# Editing an antibody against a Caloramator mitchellensis protein

The target was a putative Se/S carrier protein-like domain-containing protein from Caloramator mitchellensis.

Target sequence (its residues carry no prefix below): MRNYILFTSYNNGLRLSSILKDSGIKHTISPTPRELSTCCGISIMYEKNDEDEIKRLVEEKKVEVLGFFTLDKEIKSFYK

Starting antibody Fv (heavy chain H:, light chain L:, each numbered sequentially): VH: QVQLQQSGAELVKPGASVKLSCKASGYDFDFFKMHWVKQRPGQGLEWIGEIFPPSGEINYNQIFEGKATLTVDKSSTTAYLQLSSLTSEDSAVYYCAREDIDYNRIDYWGQGTSVTVSS VL: DIVMTQSPSSLTVTAGEKVTMTCKSSQSLRPILQPKNNLTWYQQIPGQPPKLLIYWASTRYSGVPDRFTGSGSGTDFTLTISSVQAEDLAVYYCQNMYGETLTFGVGTKLELK

The predicted pose of the binder on its target:
């Protein structure tokens, strides 16, 4: 299970990432899953346990988001 | 101006490994996916996989798992394809290609690198 | 994996004629949240890398002539060249840009008589 926040613009994604970093919330800037949408290039992948806190921050800081979505998907490989 | 400059042709022995490079320039390397595509002589295109430099996320075509390894070096804006345990079936041209994720389109391709596996 | 079926395998036509080729996917390429289909068309001239023609099934890439038209939705897609010219001699590929494996069709080869 993978949890994503989608945006209407790249800047909204980067802004939320900055807010989450300042709050110590683990997340990844990830390409928007192709099964969800053909627009809105990046998404934020996050852990479900943090969802309520993230939603509170989105409301408090007035960050524009498209929504919160869950896919039944495994990431098989990372390289850093 | 966007450019993808691929490394030169390779002549290699069966069982060896080879590492192909794709030097990107003219755009922000961190905001585009890099794809690798195989084309055997006189045949069609085969998708190998994709890598997203900011997160390091990789998706492989399952038929290339164990054969292909995708990496990037962000400081040199270079993507790599490593092919292991080479056989004659790996003799092909290998392309790197950039995806603009805002448009879900692969818009620029490298010139290709020829790999020839001979005994 | 999504199977991409292109037809015909080859076409021989006279310059100036209209050409139609098809690409069928084994499942829908339409994302959940958006109406645009994740189907891409490429042109590959012999000895050259592929070149992007059409993305989102029907959107021409910058610099692509108006004679190239992509259409279709769901599983059935068409590339039309309204008046074929000599420089259009190539193999045309469709690609699934939707699934986990971004499979290509086998291609349609276009030849002039």
């Amino acid at each position: 299970m993978r949890n994503y926040i989608l945006f209407t613009s790249y800047n909204n994604g980067l802004r939320l990432s900055s807010i989450l970093k300042d709050s110590g919330i683990k997340h990844t800037i990830s390409p928007t899953p192709r099964e969800l949408s053909t627009c809105c290039g990046i998404s934020i992948m996050y852990e479900k346990n943090d969802e309520d806190e993230i939603k509170r921050l989105v409301e408090e800081k007035k960050v524009e988001v498209l929504g919160f979505f869950t896919l039944d998907k495994e990431i098989k490989s990372f390289y850093k | 101006q966007v450019q993808l400059q691929q490394s030169g042709a390779e002549l290699v022995k069966p069982g060896a490994s080879v590492k192909l490079s794709c030097k990107a320039s003219g755009y922000d390397f961190d905001f585009f996916k890099m794809h690798w595509v195989k084309q055997r002589p006189g045949q069609g295109l085969e998708w190998i996989g994709e890598i997203f430099p900011p997160s390091g996320e990789i998706n492989y075509n399952q038929i290339f798992e164990g054969k292909a390894t995708l990496t990037v070096d962000k400081s040199s804006t270079t993507a790599y394809l490593q092919l292991s345990s080479l056989t004659s079936e790996d003799s092909a041209v290998y392309y790197c290609a950039r995806e603009d994720i805002d448009y879900n389109r692969i818009d620029y391709w490298g010139q290709g690198t020829s790999v020839t596996v001979s005994s | 994996d999504i199977v991409m079926t292109q037809s015909p395998s080859s076409l021989t036509v006279t310059a100036g004629e209209k050409v139609t080729m098809t690409c069928k996917s084994s499942q829908s390429l339409r994302p959940i949240l958006q109406p645009k289909n994740n189907l891409t068309w490429y042109q590959q001239i012999p000895g050259q890398p592929p070149k992007l023609l059409i993305y989102w099934a029907s959107t021409r890439y910058s610099g692509v002539p108006d004679r190239f038209t992509g259409s279709g939705s769901g599983t059935d897609f068409t590339l039309t060249i309204s008046s074929v010219q000599a420089e259009d001699l190539a193999v045309y590929y469709c690609q699934n840009m939707y699934g986990e494996t971004l499979t290509f069709g086998v291609g349609t080869k276009l030849e002039l008589k």

Every structure and binding effect described here was computed, not measured.

## Candidate 1

The edit was L:isoleucine 32 to valine, in CDR-L1, where the backbone hydrogen-bonded to that of the target's Glu35. Predicted binding hardly changed, and the starting design remained the running best. Valine kept the bond, which does not involve the side chain.

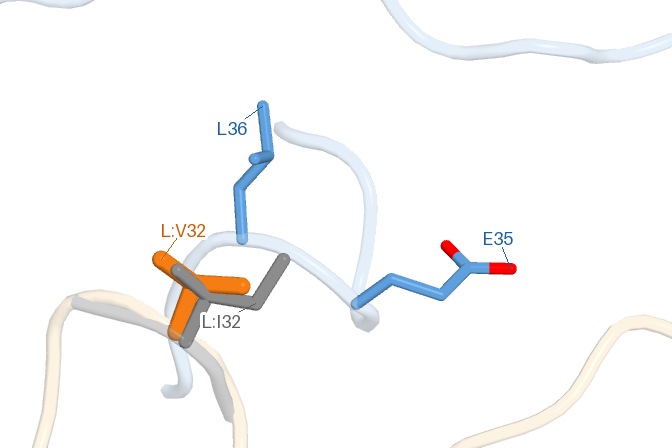
L:isoleucine 32 to valine near Glu35 and Leu36, with the old side chain gray, the new one orange and target residues blue. Only one of the repeated predictions is pictured each time, with dashes for its possible hydrogen bonds; only those that persist from model to model count as bonds in the text.

## Candidate 2

In CDR-H2, H:phenylalanine 52 to leucine replaced a ring lying against Ser30 and Pro31. The modelled interaction got much weaker, and the edit was dropped. No reliable binding arrangement emerged, so the new contacts were unknown. Aromatic rings stack well on proline, and leucine may have been unable to supply that flat surface.

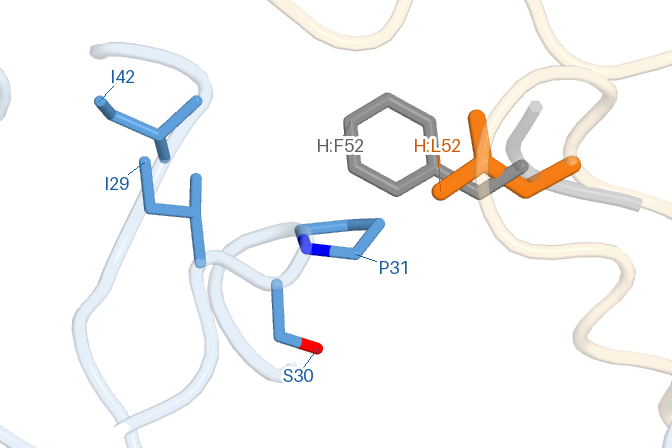
H:phenylalanine 52 to leucine, with Ile29, Ser30, Pro31 and Ile42.

## Candidate 3

This candidate combined H:phenylalanine 31 to tyrosine, H:glutamate 57 to leucine, L:isoleucine 32 to leucine and L:leucine 33 to isoleucine. H:Phe31 had touched Tyr10, while H:Glu57 hydrogen-bonded to Ser30 and rested on Ile75 and Phe78. L:Ile32 and L:Leu33 had backbone bonds to Glu35 and Leu36 respectively, and L:Leu33 also leaned on Leu36 and Phe69.

The set was computed to be unfavorable and was discarded. H:Tyr31 still met Tyr10 and both backbone bonds survived, but H:Leu57 merely lay against Ser30. Losing the glutamate's contacts was a plausible cost, though no edit was isolated.

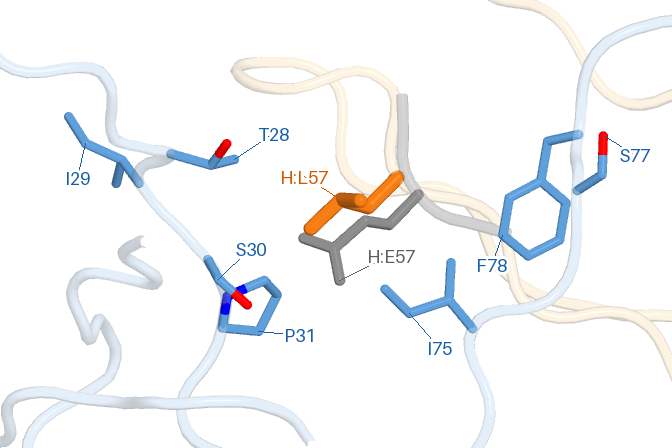
H:glutamate 57 to leucine, with Ser30, Ile75 and Phe78 among the target residues.

## Candidate 4

The edit H:proline 54 to phenylalanine changed a CDR-H2 residue with no lasting target contact. It was predicted to strengthen binding greatly and became the running best.

The ring settled on Ile29, probably burying hydrophobic surface that proline had left unused. Other residues gained too: H:Glu57 formed a salt bridge with Lys76, and H:Ile101 reached Pro31.

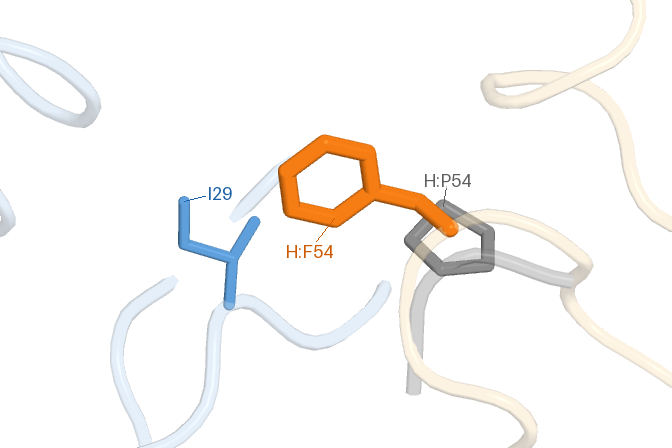
H:proline 54 to phenylalanine beside Ile29.

## Candidate 5

Next came L:proline 31 to asparagine, where CDR-L1 rested against Leu36, Ser37 and Thr38. The modelled interaction got stronger, and the edit was carried forward.

Asparagine hydrogen-bonded to Ser37 and to the backbone of Arg34 and Glu35, while H:Asn104 also gained a bond to Ser37. A small amide, able to donate and accept hydrogen bonds, seemed to suit this polar stretch well enough to outweigh the loss of L:Leu33's backbone bond to Leu36.

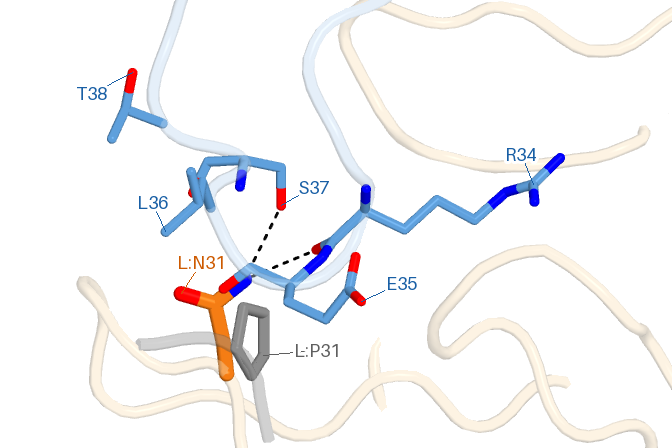
L:proline 31 to asparagine alongside the target stretch from Arg34 to Thr38.

## Candidate 6

The edits were H:isoleucine 101 to valine, L:asparagine 31 to tyrosine, L:leucine 33 to valine and L:leucine 102 to phenylalanine. H:Ile101 had touched Pro31 and Gly41, and L:Asn31 had bonded to Arg34, Glu35 and Ser37. L:Leu33 had covered Leu36, Thr38 and Phe69, and L:Leu102 had flanked Arg34.

Together they were computed to be highly unfavorable, and none was kept. H:Val101 no longer reached Pro31, and L:Tyr31 lay along the target without asparagine's hydrogen bonds. Either loss could have mattered. L:Val33 and L:Phe102 stayed in contact.

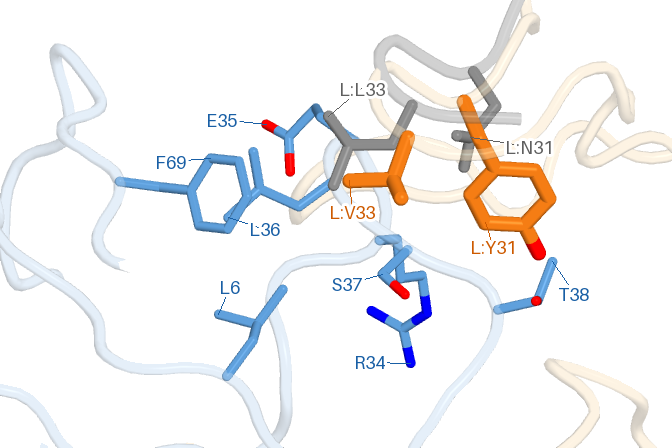
L:asparagine 31 to tyrosine and L:leucine 33 to valine, with Arg34 to Thr38 and Phe69.

## Candidate 7

L:isoleucine 32 to leucine was tried alone, at a residue touching Glu35 and Leu36 and backbone-bonded to Glu35. The effect was computed to be neutral, so the running best stood. Leucine made the same contacts, suggesting, as valine had, that the exact aliphatic shape mattered little.

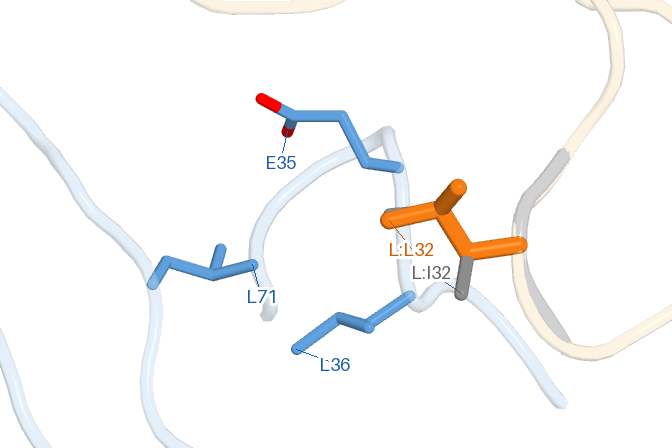
L:isoleucine 32 to leucine, with Glu35, Leu36 and Leu71.

## Candidate 8

L:leucine 33 to aspartate put a charge where leucine had nestled against Leu36, Thr38 and Phe69. This was predicted to weaken binding and was not adopted.

Aspartate hydrogen-bonded to Ser37 but left Thr38 and Phe69. Meanwhile, H:Asn104 lost its bond to Ser37, and L:Asn31 its bond to Arg34. The new bonds probably could not repay those losses and the cost of stripping water from a carboxylate beside nonpolar residues.

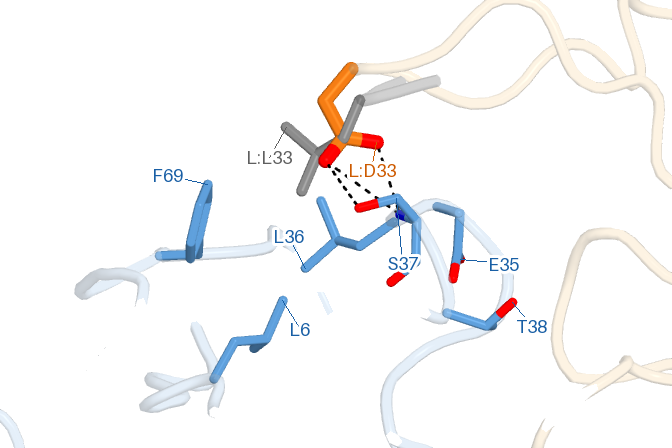
L:leucine 33 to aspartate, with Leu36, Ser37, Thr38 and Phe69.

## Candidate 9

This candidate joined H:serine 55 to phenylalanine, H:glutamate 99 to proline, L:glycine 99 to alanine and L:leucine 102 to serine. H:Ser55 had grazed Thr28, Ile29 and Phe78. The others had all engaged Arg34: H:Glu99 by a salt bridge, L:Gly99 by a backbone hydrogen bond and L:Leu102 by nonpolar contact.

The modelled interaction got far weaker, and the set was rejected. Of these three positions, only L:Ala99 still held Arg34. The antibody shifted, with H:Phe55 occupying Ser30 and Pro31 while H:Phe52 lost them. Both the loosened hold on Arg34 and competition between the rings may have contributed.

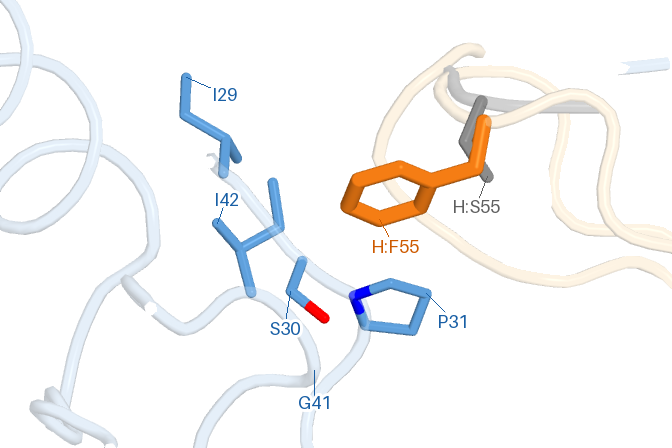
H:serine 55 to phenylalanine near Ile29, Ser30, Pro31 and Ile42, with the old binder laid onto the new pose.

## Candidate 10

L:lysine 36 to valine altered a CDR-L1 residue that only brushed Ser37 and Thr38. Predicted binding stayed level, and lysine was retained. Valine made no persistent contact, consistent with a peripheral position.

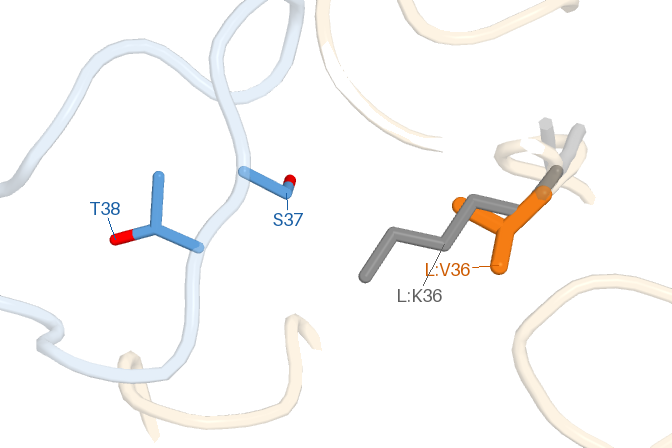
L:lysine 36 to valine near Ser37 and Thr38.

## Candidate 11

In CDR-H3, H:aspartate 102 to threonine replaced a residue hydrogen-bonded to Tyr10 and the backbone of Gly41. The modelled interaction was about as strong as before, leaving the running best in place. Threonine only skimmed Thr38, Cys39 and Gly41. The contacts did not explain why losing the bonds cost so little.

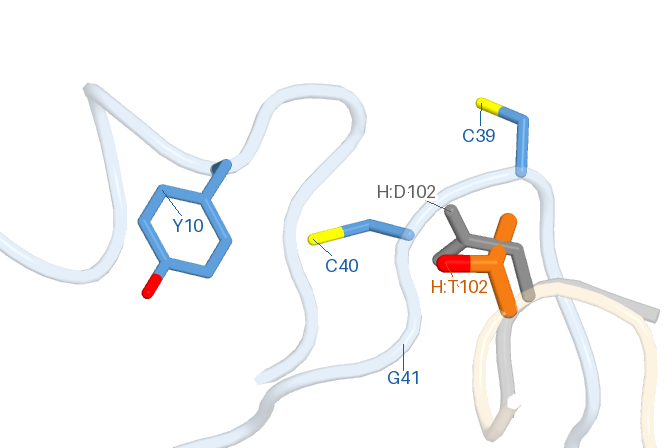
H:aspartate 102 to threonine, with Tyr10, Cys39, Cys40 and Gly41.

## Candidate 12

The edits were H:lysine 33 to leucine, L:isoleucine 32 to leucine, L:glutamine 34 to threonine and L:asparagine 38 to leucine. H:Lys33 had touched Pro31, with its positive charge close to that of Arg34. L:Ile32 had contacted Glu35 and Leu36, L:Gln34 had met Thr38, and L:Asn38 had bonded to Arg34's backbone.

The combination was computed to be favorable and became the running best, with all its edits retained. H:Leu33 kept the Pro31 contact without the charge, and L:Leu38 now lay against Arg34. L:Leu32 and L:Thr34 preserved their predecessors' contacts, and H:Asn59 gained a bond to Lys76. Relief of repulsion was a plausible explanation, but only the position 32 edit had been tested alone, with little effect.

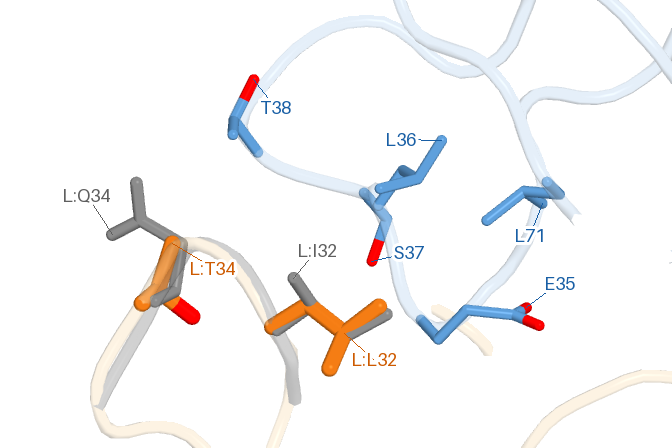
L:isoleucine 32 to leucine and L:glutamine 34 to threonine, with Glu35 to Thr38 and Leu71.

## Candidate 13

H:isoleucine 106 to threonine changed a CDR-H3 residue with no regular target contact. It was predicted to leave binding essentially unchanged and was not kept. Threonine also stayed clear of the target, which probably explained the indifference.

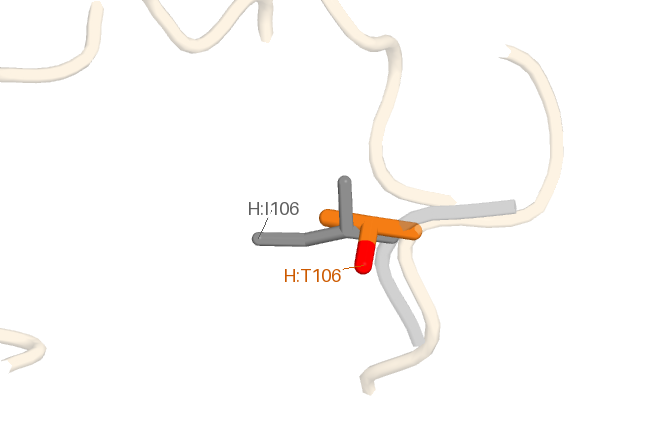
H:isoleucine 106 to threonine, with no target residue close enough to draw.

## Candidate 14

H:glycine 56 to alanine added a methyl group where the CDR-H2 backbone bonded to that of Tyr79. No clear difference was computed, and glycine stayed. The bond persisted, although H:Ile51 lost touch with Tyr79, so the loop apparently tolerated a small side chain.

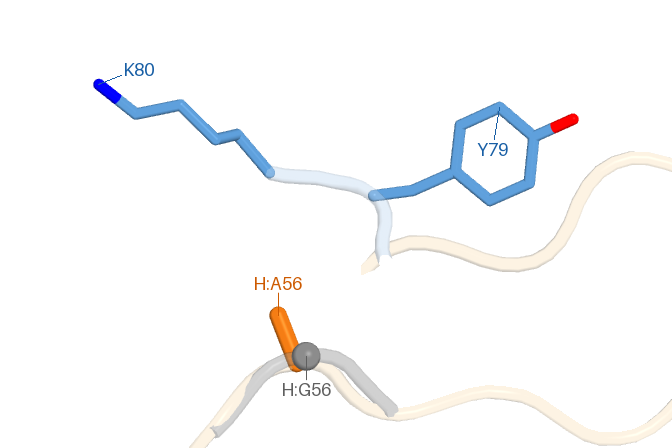
H:glycine 56 to alanine, with Tyr79 and Lys80.

## Candidate 15

H:asparagine 104 to tyrosine enlarged a CDR-H3 residue that hydrogen-bonded to Ser37. The modelled interaction got weaker, so the edit was set aside. Tyrosine pressed against Arg34 and Ser37 without that bond. Even with H:Glu57 regaining a salt bridge to Lys76, bulk seemed a poor substitute for a small polar partner.

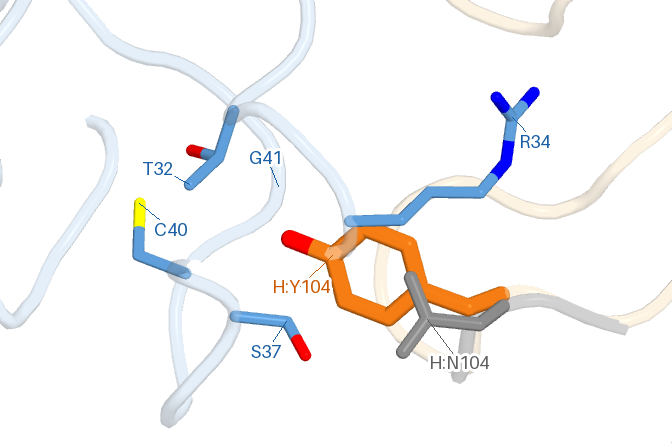
H:asparagine 104 to tyrosine, with Arg34, Ser37 and nearby target residues.

## Candidate 16

This set comprised H:phenylalanine 54 to valine, H:glutamate 57 to glutamine, H:asparagine 104 to aspartate and L:asparagine 31 to leucine. H:Phe54 had covered Ile29, and H:Glu57 had bonded to Ser30 and touched Lys76 and Phe78. Both asparagines had bonded to Ser37, and L:Asn31 also to the backbone of Arg34, Glu35 and Ser37.

It was predicted to weaken binding sharply and was dropped. H:Val54 still touched Ile29, and H:Gln57 and H:Asp104 kept their hydrogen bonds, but H:Gln57 left Lys76 and Phe78. L:Leu31 merely touched Glu35, and L:Leu32 lost its backbone bond there. The disrupted CDR-L1 bonding and the smaller residue on Ile29 were likely contributors, though neither was isolated.

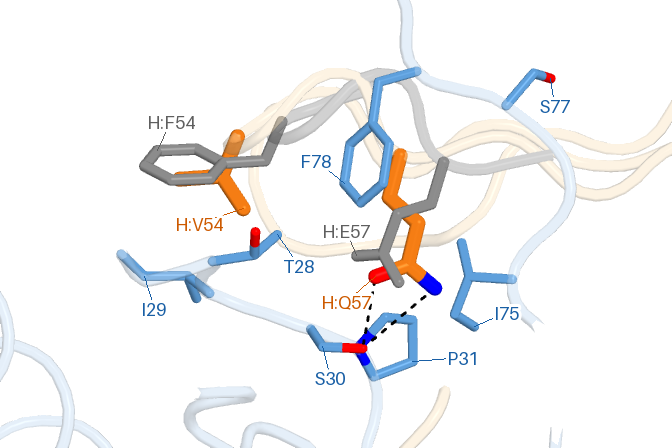
H:glutamate 57 to glutamine and H:phenylalanine 54 to valine, with Ile29, Ser30 and Phe78.

## Candidate 17

The edits were H:glutamate 50 to proline, H:serine 55 to proline, H:glycine 56 to arginine and L:asparagine 31 to valine. H:Glu50 had formed a salt bridge with Arg34, H:Ser55 had glanced off Ile29 and its surroundings, and H:Gly56 had backbone-bonded to Tyr79. L:Asn31 had bonded to Arg34, Glu35 and Ser37.

This combination was computed to be very unfavorable, and the running best was unchanged. The antibody moved on the target, and those polar interactions disappeared. H:Pro50 met Phe78, H:Pro55 and H:Arg56 found no stable partner, and L:Val31 rested on Leu36, Ser37 and Thr38. The prolines may have distorted CDR-H2, but the causes could not be separated.

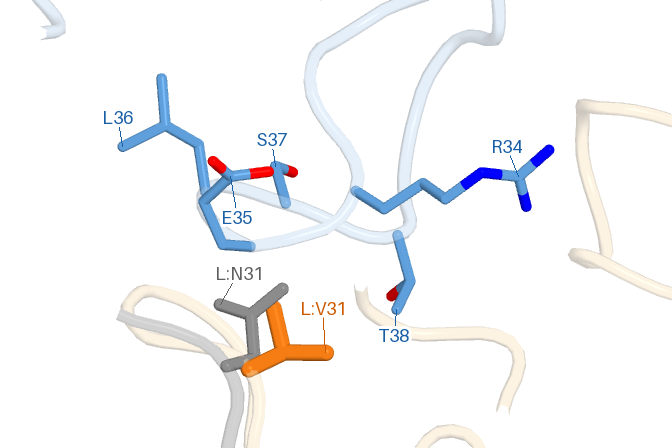
L:asparagine 31 to valine beside the target stretch from Arg34 to Thr38.

## Candidate 18

In CDR-L3, L:tyrosine 98 to phenylalanine removed the hydroxyl from a ring lying against Glu35. The modelled interaction held steady, and tyrosine was kept. Phenylalanine made the same contact, suggesting that the hydroxyl added little.

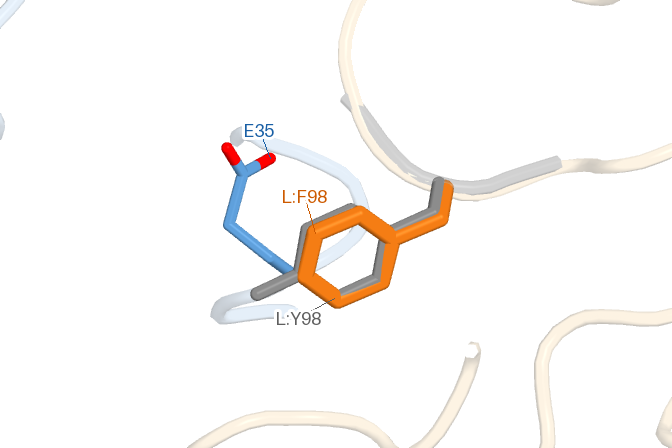
L:tyrosine 98 to phenylalanine beside Glu35.

## The best design and what the predictions favored

Candidate 12 was the best overall, with far stronger predicted binding than the starting antibody and a confidently modelled interface. Its new residues were H:Leu33, H:Phe54, L:Asn31, L:Leu32, L:Thr34 and L:Leu38.

Final sequences: VH: QVQLQQSGAELVKPGASVKLSCKASGYDFDFFLMHWVKQRPGQGLEWIGEIFPFSGEINYNQIFEGKATLTVDKSSTTAYLQLSSLTSEDSAVYYCAREDIDYNRIDYWGQGTSVTVSS VL: DIVMTQSPSSLTVTAGEKVTMTCKSSQSLRNLLTPKNLLTWYQQIPGQPPKLLIYWASTRYSGVPDRFTGSGSGTDFTLTISSVQAEDLAVYYCQNMYGETLTFGVGTKLELK

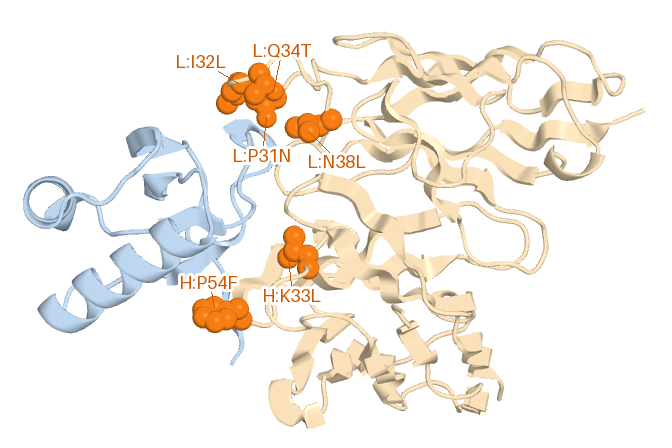
The whole final complex, with the target pale blue, the binder pale orange and side chains that differ from the start as orange spheres.

Against Ile29, Ser30 and Pro31, the predictions favored aromatic rings at H:52 and H:54. Around Ser37 and the nearby backbone, they favored small hydrogen-bonding residues, namely L:Asn31 and H:Asn104. Beside Leu36 and Phe69, they preferred a hydrophobic residue at L:33. Single edits supported each of these preferences.

Evidence from combined edits was less direct. It favored keeping H:Glu50 and H:Glu99 paired with Arg34, an uncharged residue at nearby H:33, H:Glu57 on Ser30, and the CDR-H2 backbone bonded to Tyr79. Positions H:56, H:102, H:106, L:32, L:36 and L:98 tolerated the single edits tried without a predicted gain.

The changes to avoid, by these predictions, were removing the ring at H:52, placing a negative charge at L:33, trading the asparagines' hydrogen bonds for bulk or nonpolar contact, and probably taking away Arg34's acidic partners.